Interviewer: The target is an HTH DtxR-type domain-containing protein from unclassified Lachnospiraceae, possibly a single domain of it: MKKKKSVEDYLKTVYILSKNKDVHGADIARAIGVSRPTVCVSLKALEEEGYILMDDAREVHLTEKGLQIAEETYERHNTLC

The starting antibody Fv, numbered sequentially along each chain, is: VH: EVQLVESGGGLVQPKGSLKLSCAASGFIFSYNNMNWVRQAPGKGLEWVARINSKPHGYVTYYADSVKDRFTISRDDSQSMLYLQMNNLKTEDTAMYYCVRGFSKYWGQGTSVTVSS VL: DIQMTQSPASLSASVGETVTITCRASGNIDGDVAWFQQKQGKSPQLLVYNADDLADGVPSRFSGSGSGTQYSLKINSLQPEDFGSYYCQHGDEPPYTFGGGTKLEIK

Backbone model:
């Protein structure tokens, strides 16, 4: 089972990146500092759990479920900081 | 399969108004940022406007050349993108393309001619 | 605002040649560059995104490169279907400007 911290990091990253650009695995890999294959495995798991949708253009989108977690994670960081 | 079909183009006089539509299908429209890009006859591509997806609060952006005259909008329930064009100028004459995100999927375009 | 300066504006080449088209950004765009091909009378088609990622279905003779402010599209072994217009676009922050275009013609 994937650790909750890793899930929250991925979803927050997608949330931040998608404000100004279309998000692909390569963008997430650069932002988090991990390899593209590692991101690919993690994104597949996140999609299976319903947090993201990867579309036919290989773009990564938050579902409503994923967005809720991403927003909560983002707000928690801002409040504590 | 992803489809983007623009409509609403035509001939209009300077200072007139026109509303373009783009019907989208084959993807979850509400998750996608959408853009309008135009191309004047014999000229290059010019980005016109963007509206962000629902997760990002539908924030809008405009090129300086159209700011305060054009309004981008969307109706996620009908999977429609719009461009309201007011106070049209001859310089607005172009093919207008509906574009999903920044890159992959472009419509066939709808032609707008602003003739004095 | 970031401006994209694309060169050359036009280029003549023969089938089988290798050509390179460049775009220079007026500020750092951190690899957020896409390249498009447009045939006369058609909508643009994506070739490359994120500076060096090839879009699905695009032949491997196309490649992108660059970093910072300088970016290139290279076409190896030109085919008859490669003639047309090419554009770069940055996606870093609004306005998402295009380069001025390169018309690639058969010699």

Where does it sit?

Designer: Every structure and outcome here is computed, not measured. The heavy chain spans the target's helix at Ser18 and Lys19, the following loop, and the strands bearing Leu53 and His61. Heavy-chain Arg100 pairs with target Asp55 and Asp56, while light-chain aspartates meet target Lys21, Arg36 and Arg58.

Interviewer: The first round combines heavy-chain Arg50→Ser and Phe102→Leu with light-chain Asp56→Leu and Asp92→Leu. What happens?

Designer: The prediction is essentially level, so the start remains the current lead. Leu102 loosens the CDR-H3 packing against the target's Asn20–Asp22 loop, and Leu56 cannot pair with target Arg58. New hydrogen bonds from heavy-chain Asn33 to the target backbone may compensate.

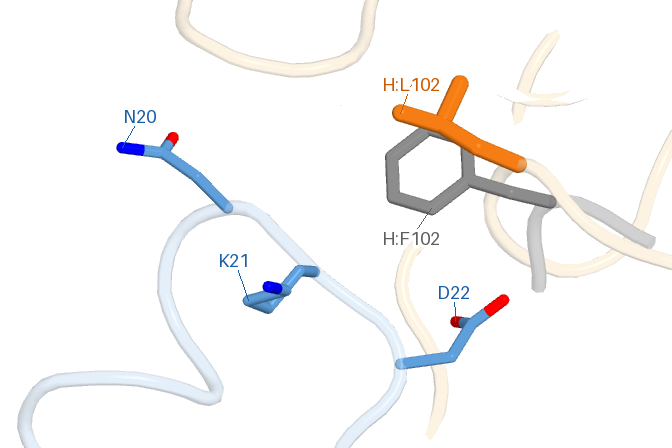
Heavy-chain Phe102→Leu beside target Asn20, Lys21 and Asp22, with the old side chain gray, the new one orange and the target blue. Throughout, dashed lines are the polar contacts of just the one model drawn; the text goes by what most predictions agree on, which may be fewer bonds.

Interviewer: And heavy-chain Tyr31→Gly with light-chain Asp32→Asn, Asp92→Asn and Tyr96→Met?

Designer: It scores about the same. Removing the CDR-H1 ring gives up packing on target Leu53, His61 and Thr63, and neutral Asn32 loses the salt bridge to target Lys21. The pose shifts, and new hydrogen bonds to target Lys19 and Asn20 perhaps offset that.

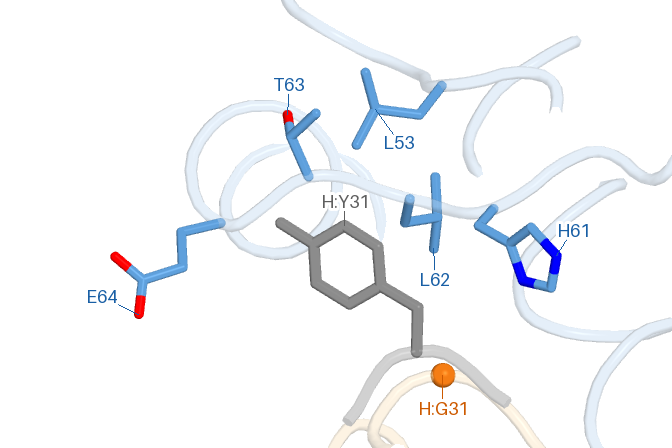
Heavy-chain Tyr31→Gly near target Leu53, His61 and Thr63.

Interviewer: What about heavy-chain Asn32→Ser, Pro55→Ile and His56→Lys, plus light-chain Val33→Leu?

Designer: That comes out behind in the prediction, with no reliable placement. Only His56, in CDR-H2, has substantial contacts to lose, against target Ser18 and Lys19, but the blame could lie with any swap.

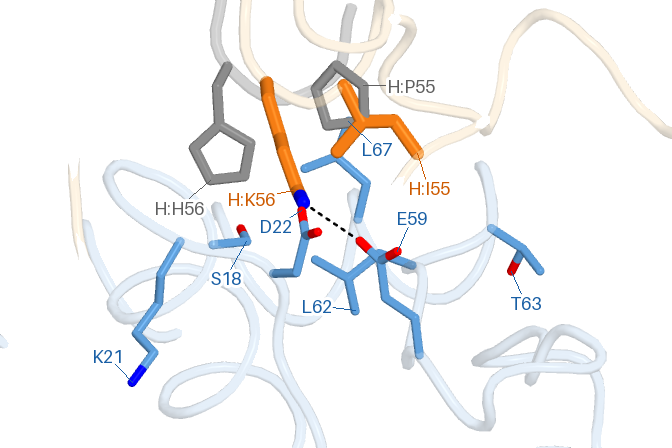
Heavy-chain His56→Lys and Pro55→Ile, with target residues including Ser18, Leu62 and Leu67.

Interviewer: Heavy-chain Asn52→Asp and Tyr105→His?

Designer: A predicted loss, and the pose is uncertain. In the current lead, Asn52 hydrogen-bonds to the backbone of target Lys19, and Tyr105 bonds to target Asp56. Aspartate lacks the amide's hydrogen donor and histidine has less reach than tyrosine, so either could matter.

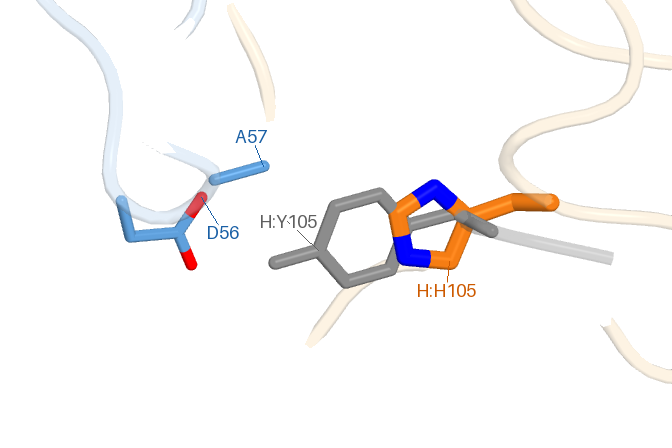
Heavy-chain Tyr105→His beside target Asp56 and Ala57.

Interviewer: Heavy-chain Asn52→His with light-chain Tyr49→Asp?

Designer: The pair is predicted to impair binding sharply, leaving no dependable pose. A rigid ring replaces the amide facing target Lys19, while a small acid replaces the framework ring resting on target His24.

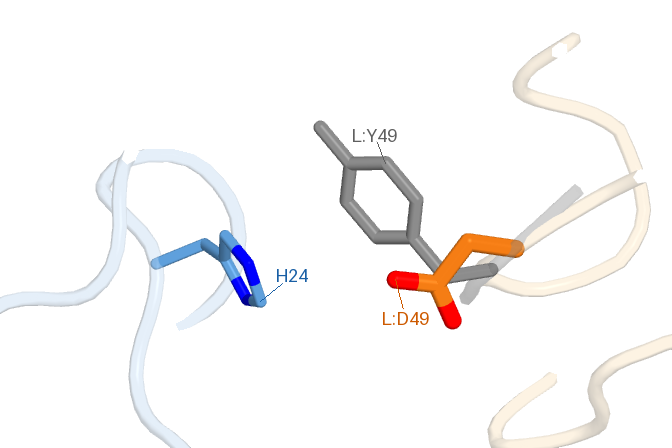
Light-chain Tyr49→Asp beside target His24.

Interviewer: How do light-chain Tyr49→Ser and Asn50→Thr fare?

Designer: They make no real predicted difference. Ser49 only grazes target His24, but Thr50 in CDR-L2 takes over the packing. That ring seems dispensable, at least when a neighbor covers for it.

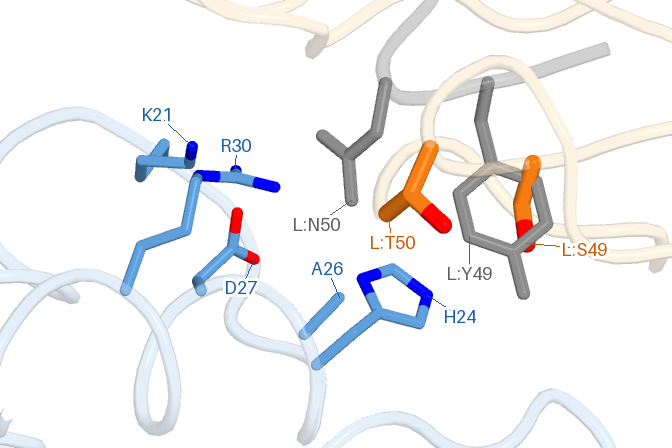
Light-chain Tyr49→Ser and Asn50→Thr near target His24, Ala26 and Asp27.

Interviewer: Heavy-chain Asn32→Ser and Arg50→Thr?

Designer: This is much less likely to bind, by the model, and has no trustworthy pose. Both original residues touch the target only lightly, so contacts don't explain it. Ser32 has now appeared in two losing variants, though never alone.

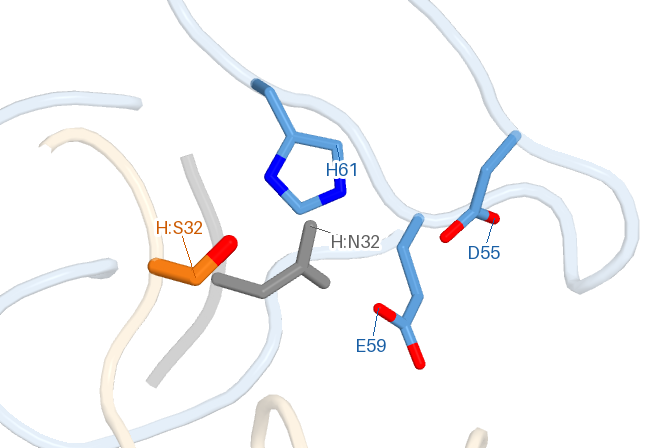
Heavy-chain Asn32→Ser near target Asp55, Glu59 and His61.

Interviewer: Heavy-chain Arg50→Val with light-chain Asn50→Ala?

Designer: A large predicted loss, again without a settled pose or an obvious broken contact. Heavy-chain position 50 takes serine in the first round without a net penalty, so arginine itself doesn't look essential. The branched threonine and valine may fit poorly, but their partner swaps could be responsible.

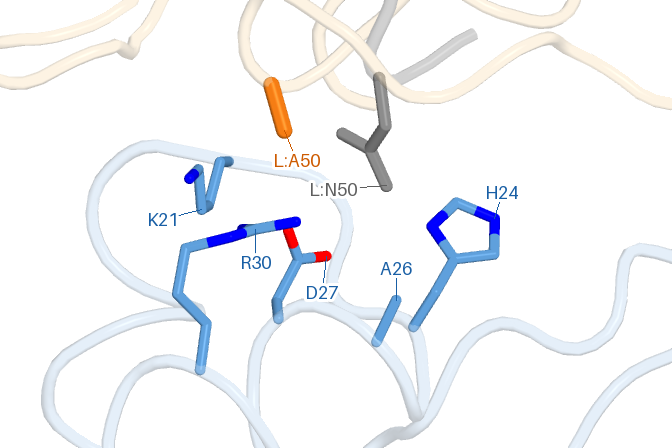
Light-chain Asn50→Ala near target Lys21, His24, Ala26 and Asp27.

Interviewer: Heavy-chain His56→Lys and light-chain Asp32→Glu?

Designer: It scores far below the current lead and cannot be placed with confidence. Lys56 might bring positive charge too near target Lys19. Glu32 keeps its charge in CDR-L1, but its extra length could upset the pairing with target Lys21.

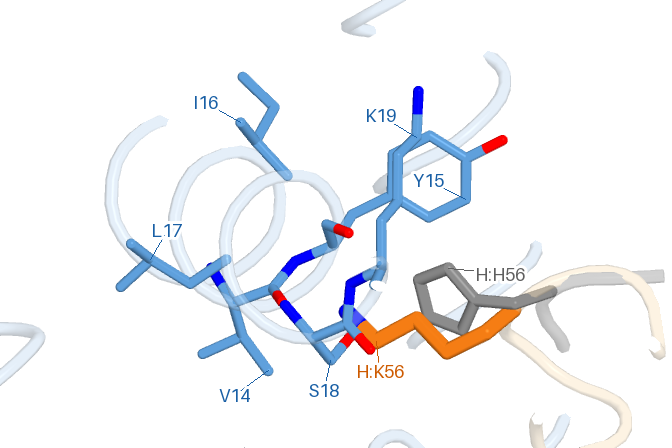
Heavy-chain His56→Lys laid onto the earlier design's pose, near target Ser18 and Lys19.

Interviewer: Heavy-chain Phe102→Gly with light-chain Glu93→Tyr?

Designer: That comes out far ahead in the prediction and becomes the current lead. Gly102 gives up the ring's packing, keeps the backbone hydrogen bond to target Asp22 and adds one to target Glu59. Heavy-chain Tyr61 and Lys104 also gain bonds to the target backbone. Glycine may let CDR-H3 settle more snugly. Tyr93 merely brushes target Asn20, but it removes a negative charge, so the credit can't be separated.

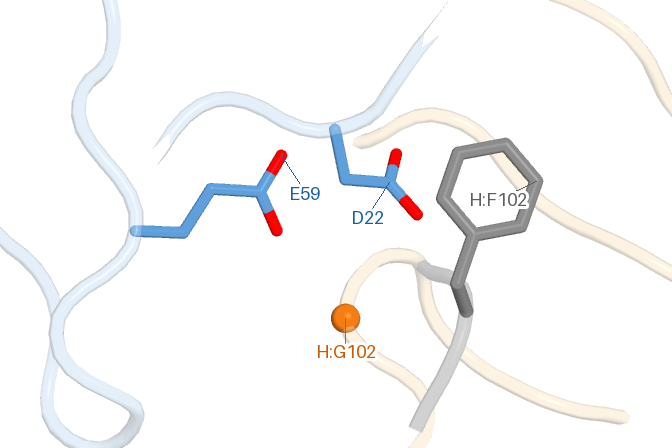
Heavy-chain Phe102→Gly, with the old binder laid onto the new pose, beside target Asp22 and Glu59.

Interviewer: From there, heavy-chain Tyr105→Lys with light-chain Asn50→Tyr, Gly91→Arg and Pro94→Lys?

Designer: A steep predicted loss, with no credible pose. The tyrosine that bonds to target Asp56 is gone, and a bulky ring arrives where Asn50 packs on target Ala26. The new CDR-L3 charges might also crowd the target's Asn20 and Lys21.

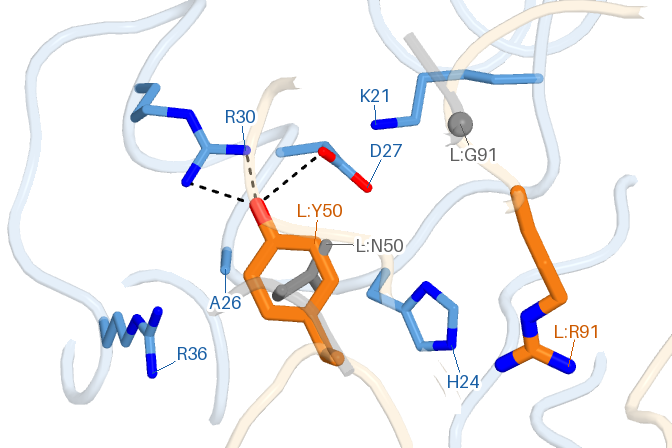
Light-chain Asn50→Tyr and Gly91→Arg, with target residues including Lys21, His24 and Ala26.

Interviewer: Light-chain Gly91→Asn and Tyr93→Gly?

Designer: The variant scores below the current lead. Asn91 gains a hydrogen bond to the backbone of target Asp22, and position 93 still just skims target Asn20, so contacts don't account for it. Relocating a glycine may alter CDR-L3's preferred shape.

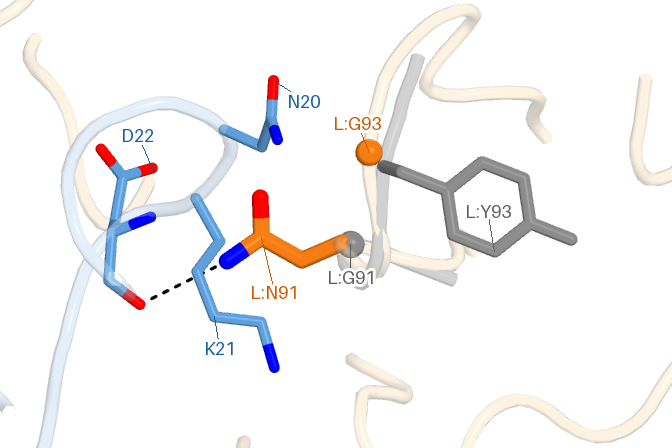
Light-chain Gly91→Asn and Tyr93→Gly near target Asn20, Lys21 and Asp22.

Interviewer: Heavy-chain Gly101→Pro with light-chain Asp30→Tyr, Asn50→Gly and Gly91→Asn?

Designer: These are predicted to impair binding severely. Light-chain position 30 loses its backbone bond to target Arg30, and position 50 its packing on target Ala26. Heavy-chain Tyr31 also slips from target Leu53 and loses its backbone bond to His61. Proline may restrict CDR-H3, though nothing isolates it.

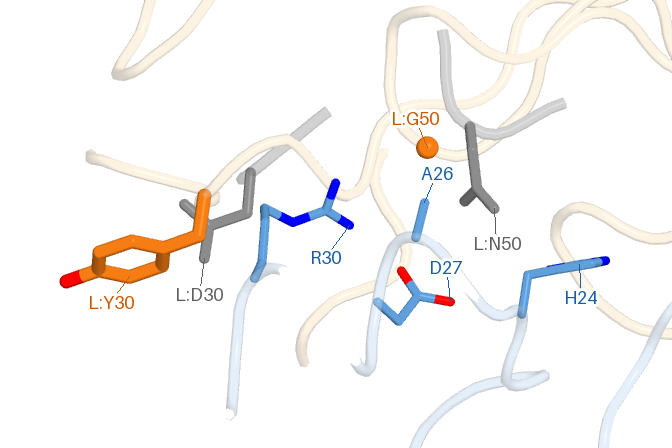
Light-chain Asn50→Gly and Asp30→Tyr near target Ala26, Asp27 and Arg30.

Interviewer: Light-chain Asp32→Gly and Asp92→Asn?

Designer: A predicted tie, so the current lead stays. Asp32 pairs with target Lys21 but also sits near target Asp27, so glycine removes both an attraction and a likely repulsion. Asn92 supplies a hydrogen bond to that lysine instead.

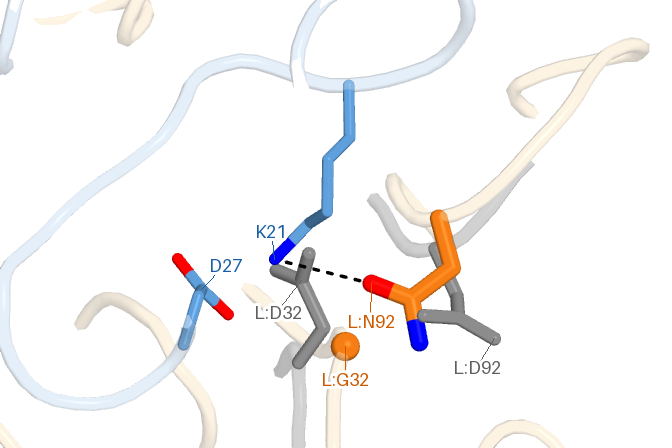
Light-chain Asp32→Gly and Asp92→Asn beside target Lys21 and Asp27.

Interviewer: Heavy-chain Ile28→Leu and Asn32→His?

Designer: A predicted gain, and both swaps enter the current lead. Leu28 stays at the fringe of target Leu53, while His32 packs on target Asp55 and His61, which asparagine hardly reaches. The larger polar ring is the likelier contributor, though the swaps come together.

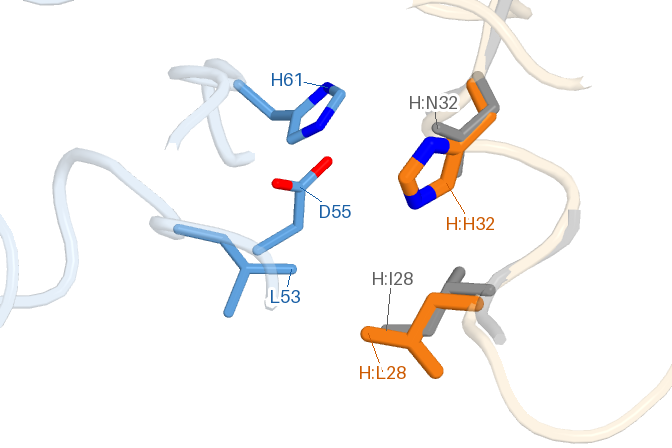
Heavy-chain Asn32→His and Ile28→Leu near target Leu53, Asp55 and His61.

Interviewer: Heavy-chain Tyr105→Gln with light-chain Asp53→Pro?

Designer: It comes out far behind in the prediction. Gln105 keeps neither the hydrogen bond nor the packing with target Asp56, and Pro53 forfeits the salt bridge to target Arg36. Histidine, lysine and glutamine at 105 all accompany losses, suggesting that tyrosine's ring and hydroxyl suit this spot.

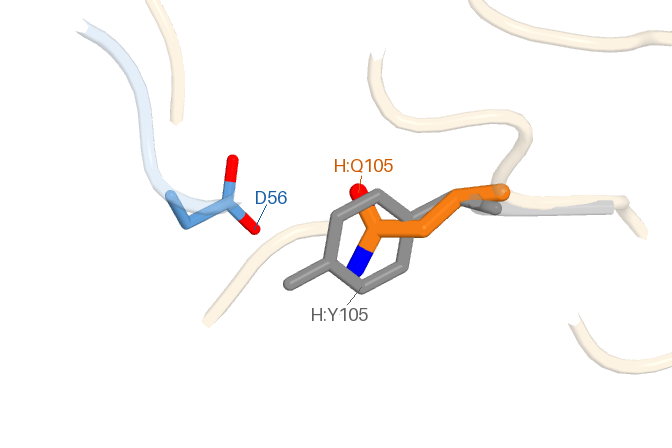
Heavy-chain Tyr105→Gln beside target Asp56.

Interviewer: Heavy-chain Asn52→Gln, Pro55→Ile and His56→Ser, with light-chain Gly31→Lys?

Designer: The set is predicted to improve binding and becomes the current lead. The longer Gln52 reaches the backbone of target Ser18 and Lys19, though Ser56 gives up packing on Ser18. Ile55 packs on target Leu62, Glu64 and Leu67, a partly hydrophobic patch that proline scarcely touches. Lys31 lies against target Arg30 despite their like charges, while light-chain Asp30 gains a salt bridge there. No swap earns sole credit, and Ile55 also appears in an earlier loss.

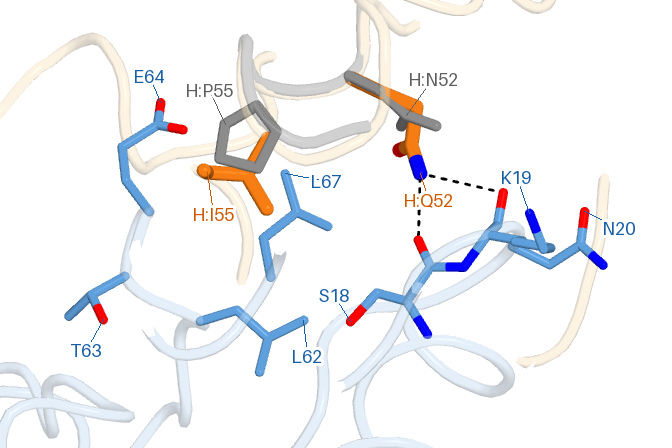
Heavy-chain Pro55→Ile and Asn52→Gln near target Ser18, Lys19, Leu62, Glu64 and Leu67.

Interviewer: Which design is best overall?

Designer: That one, which scores far above the start with a confidently predicted interface. It carries heavy-chain Ile28→Leu, Asn32→His, Asn52→Gln, Pro55→Ile, His56→Ser and Phe102→Gly, plus light-chain Gly31→Lys and Glu93→Tyr: VH: EVQLVESGGGLVQPKGSLKLSCAASGFLFSYHNMNWVRQAPGKGLEWVARIQSKISGYVTYYADSVKDRFTISRDDSQSMLYLQMNNLKTEDTAMYYCVRGGSKYWGQGTSVTVSS VL: DIQMTQSPASLSASVGETVTITCRASGNIDKDVAWFQQKQGKSPQLLVYNADDLADGVPSRFSGSGSGTQYSLKINSLQPEDFGSYYCQHGDYPPYTFGGGTKLEIK

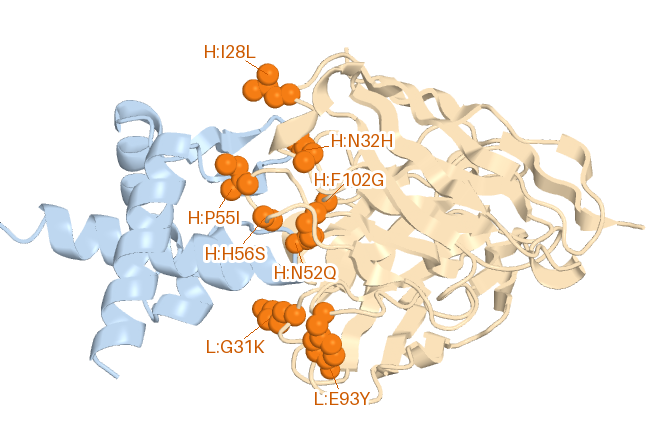
The whole final complex, target pale blue and binder pale orange, with side chains that differ from the start as orange spheres.

Interviewer: So what does this target want from a binder?

Designer: The predictions favor a heavy chain with Arg100 and Tyr105 at the target's acidic Asp55–Asp56 stretch, and glycine at 102 bonding through its backbone to target Asp22. They also favor rings at heavy-chain 31 and 32 against target His61, a long neutral amide at 52 for the target's Ser18–Lys19 backbone, and a hydrophobic residue at 55 for the target's leucines. Light-chain aspartates at 30, 32, 53 and 56 complement the target's basic residues, although those at 32 and 56 can go without a net predicted loss.

The predictions disfavor replacing heavy-chain Tyr105 or light-chain Gly91. They also lean against heavy-chain Ser32, Thr50 or Val50, Asp52 or His52, and Lys56. All of these preferences come from combined swaps, so each is tentative.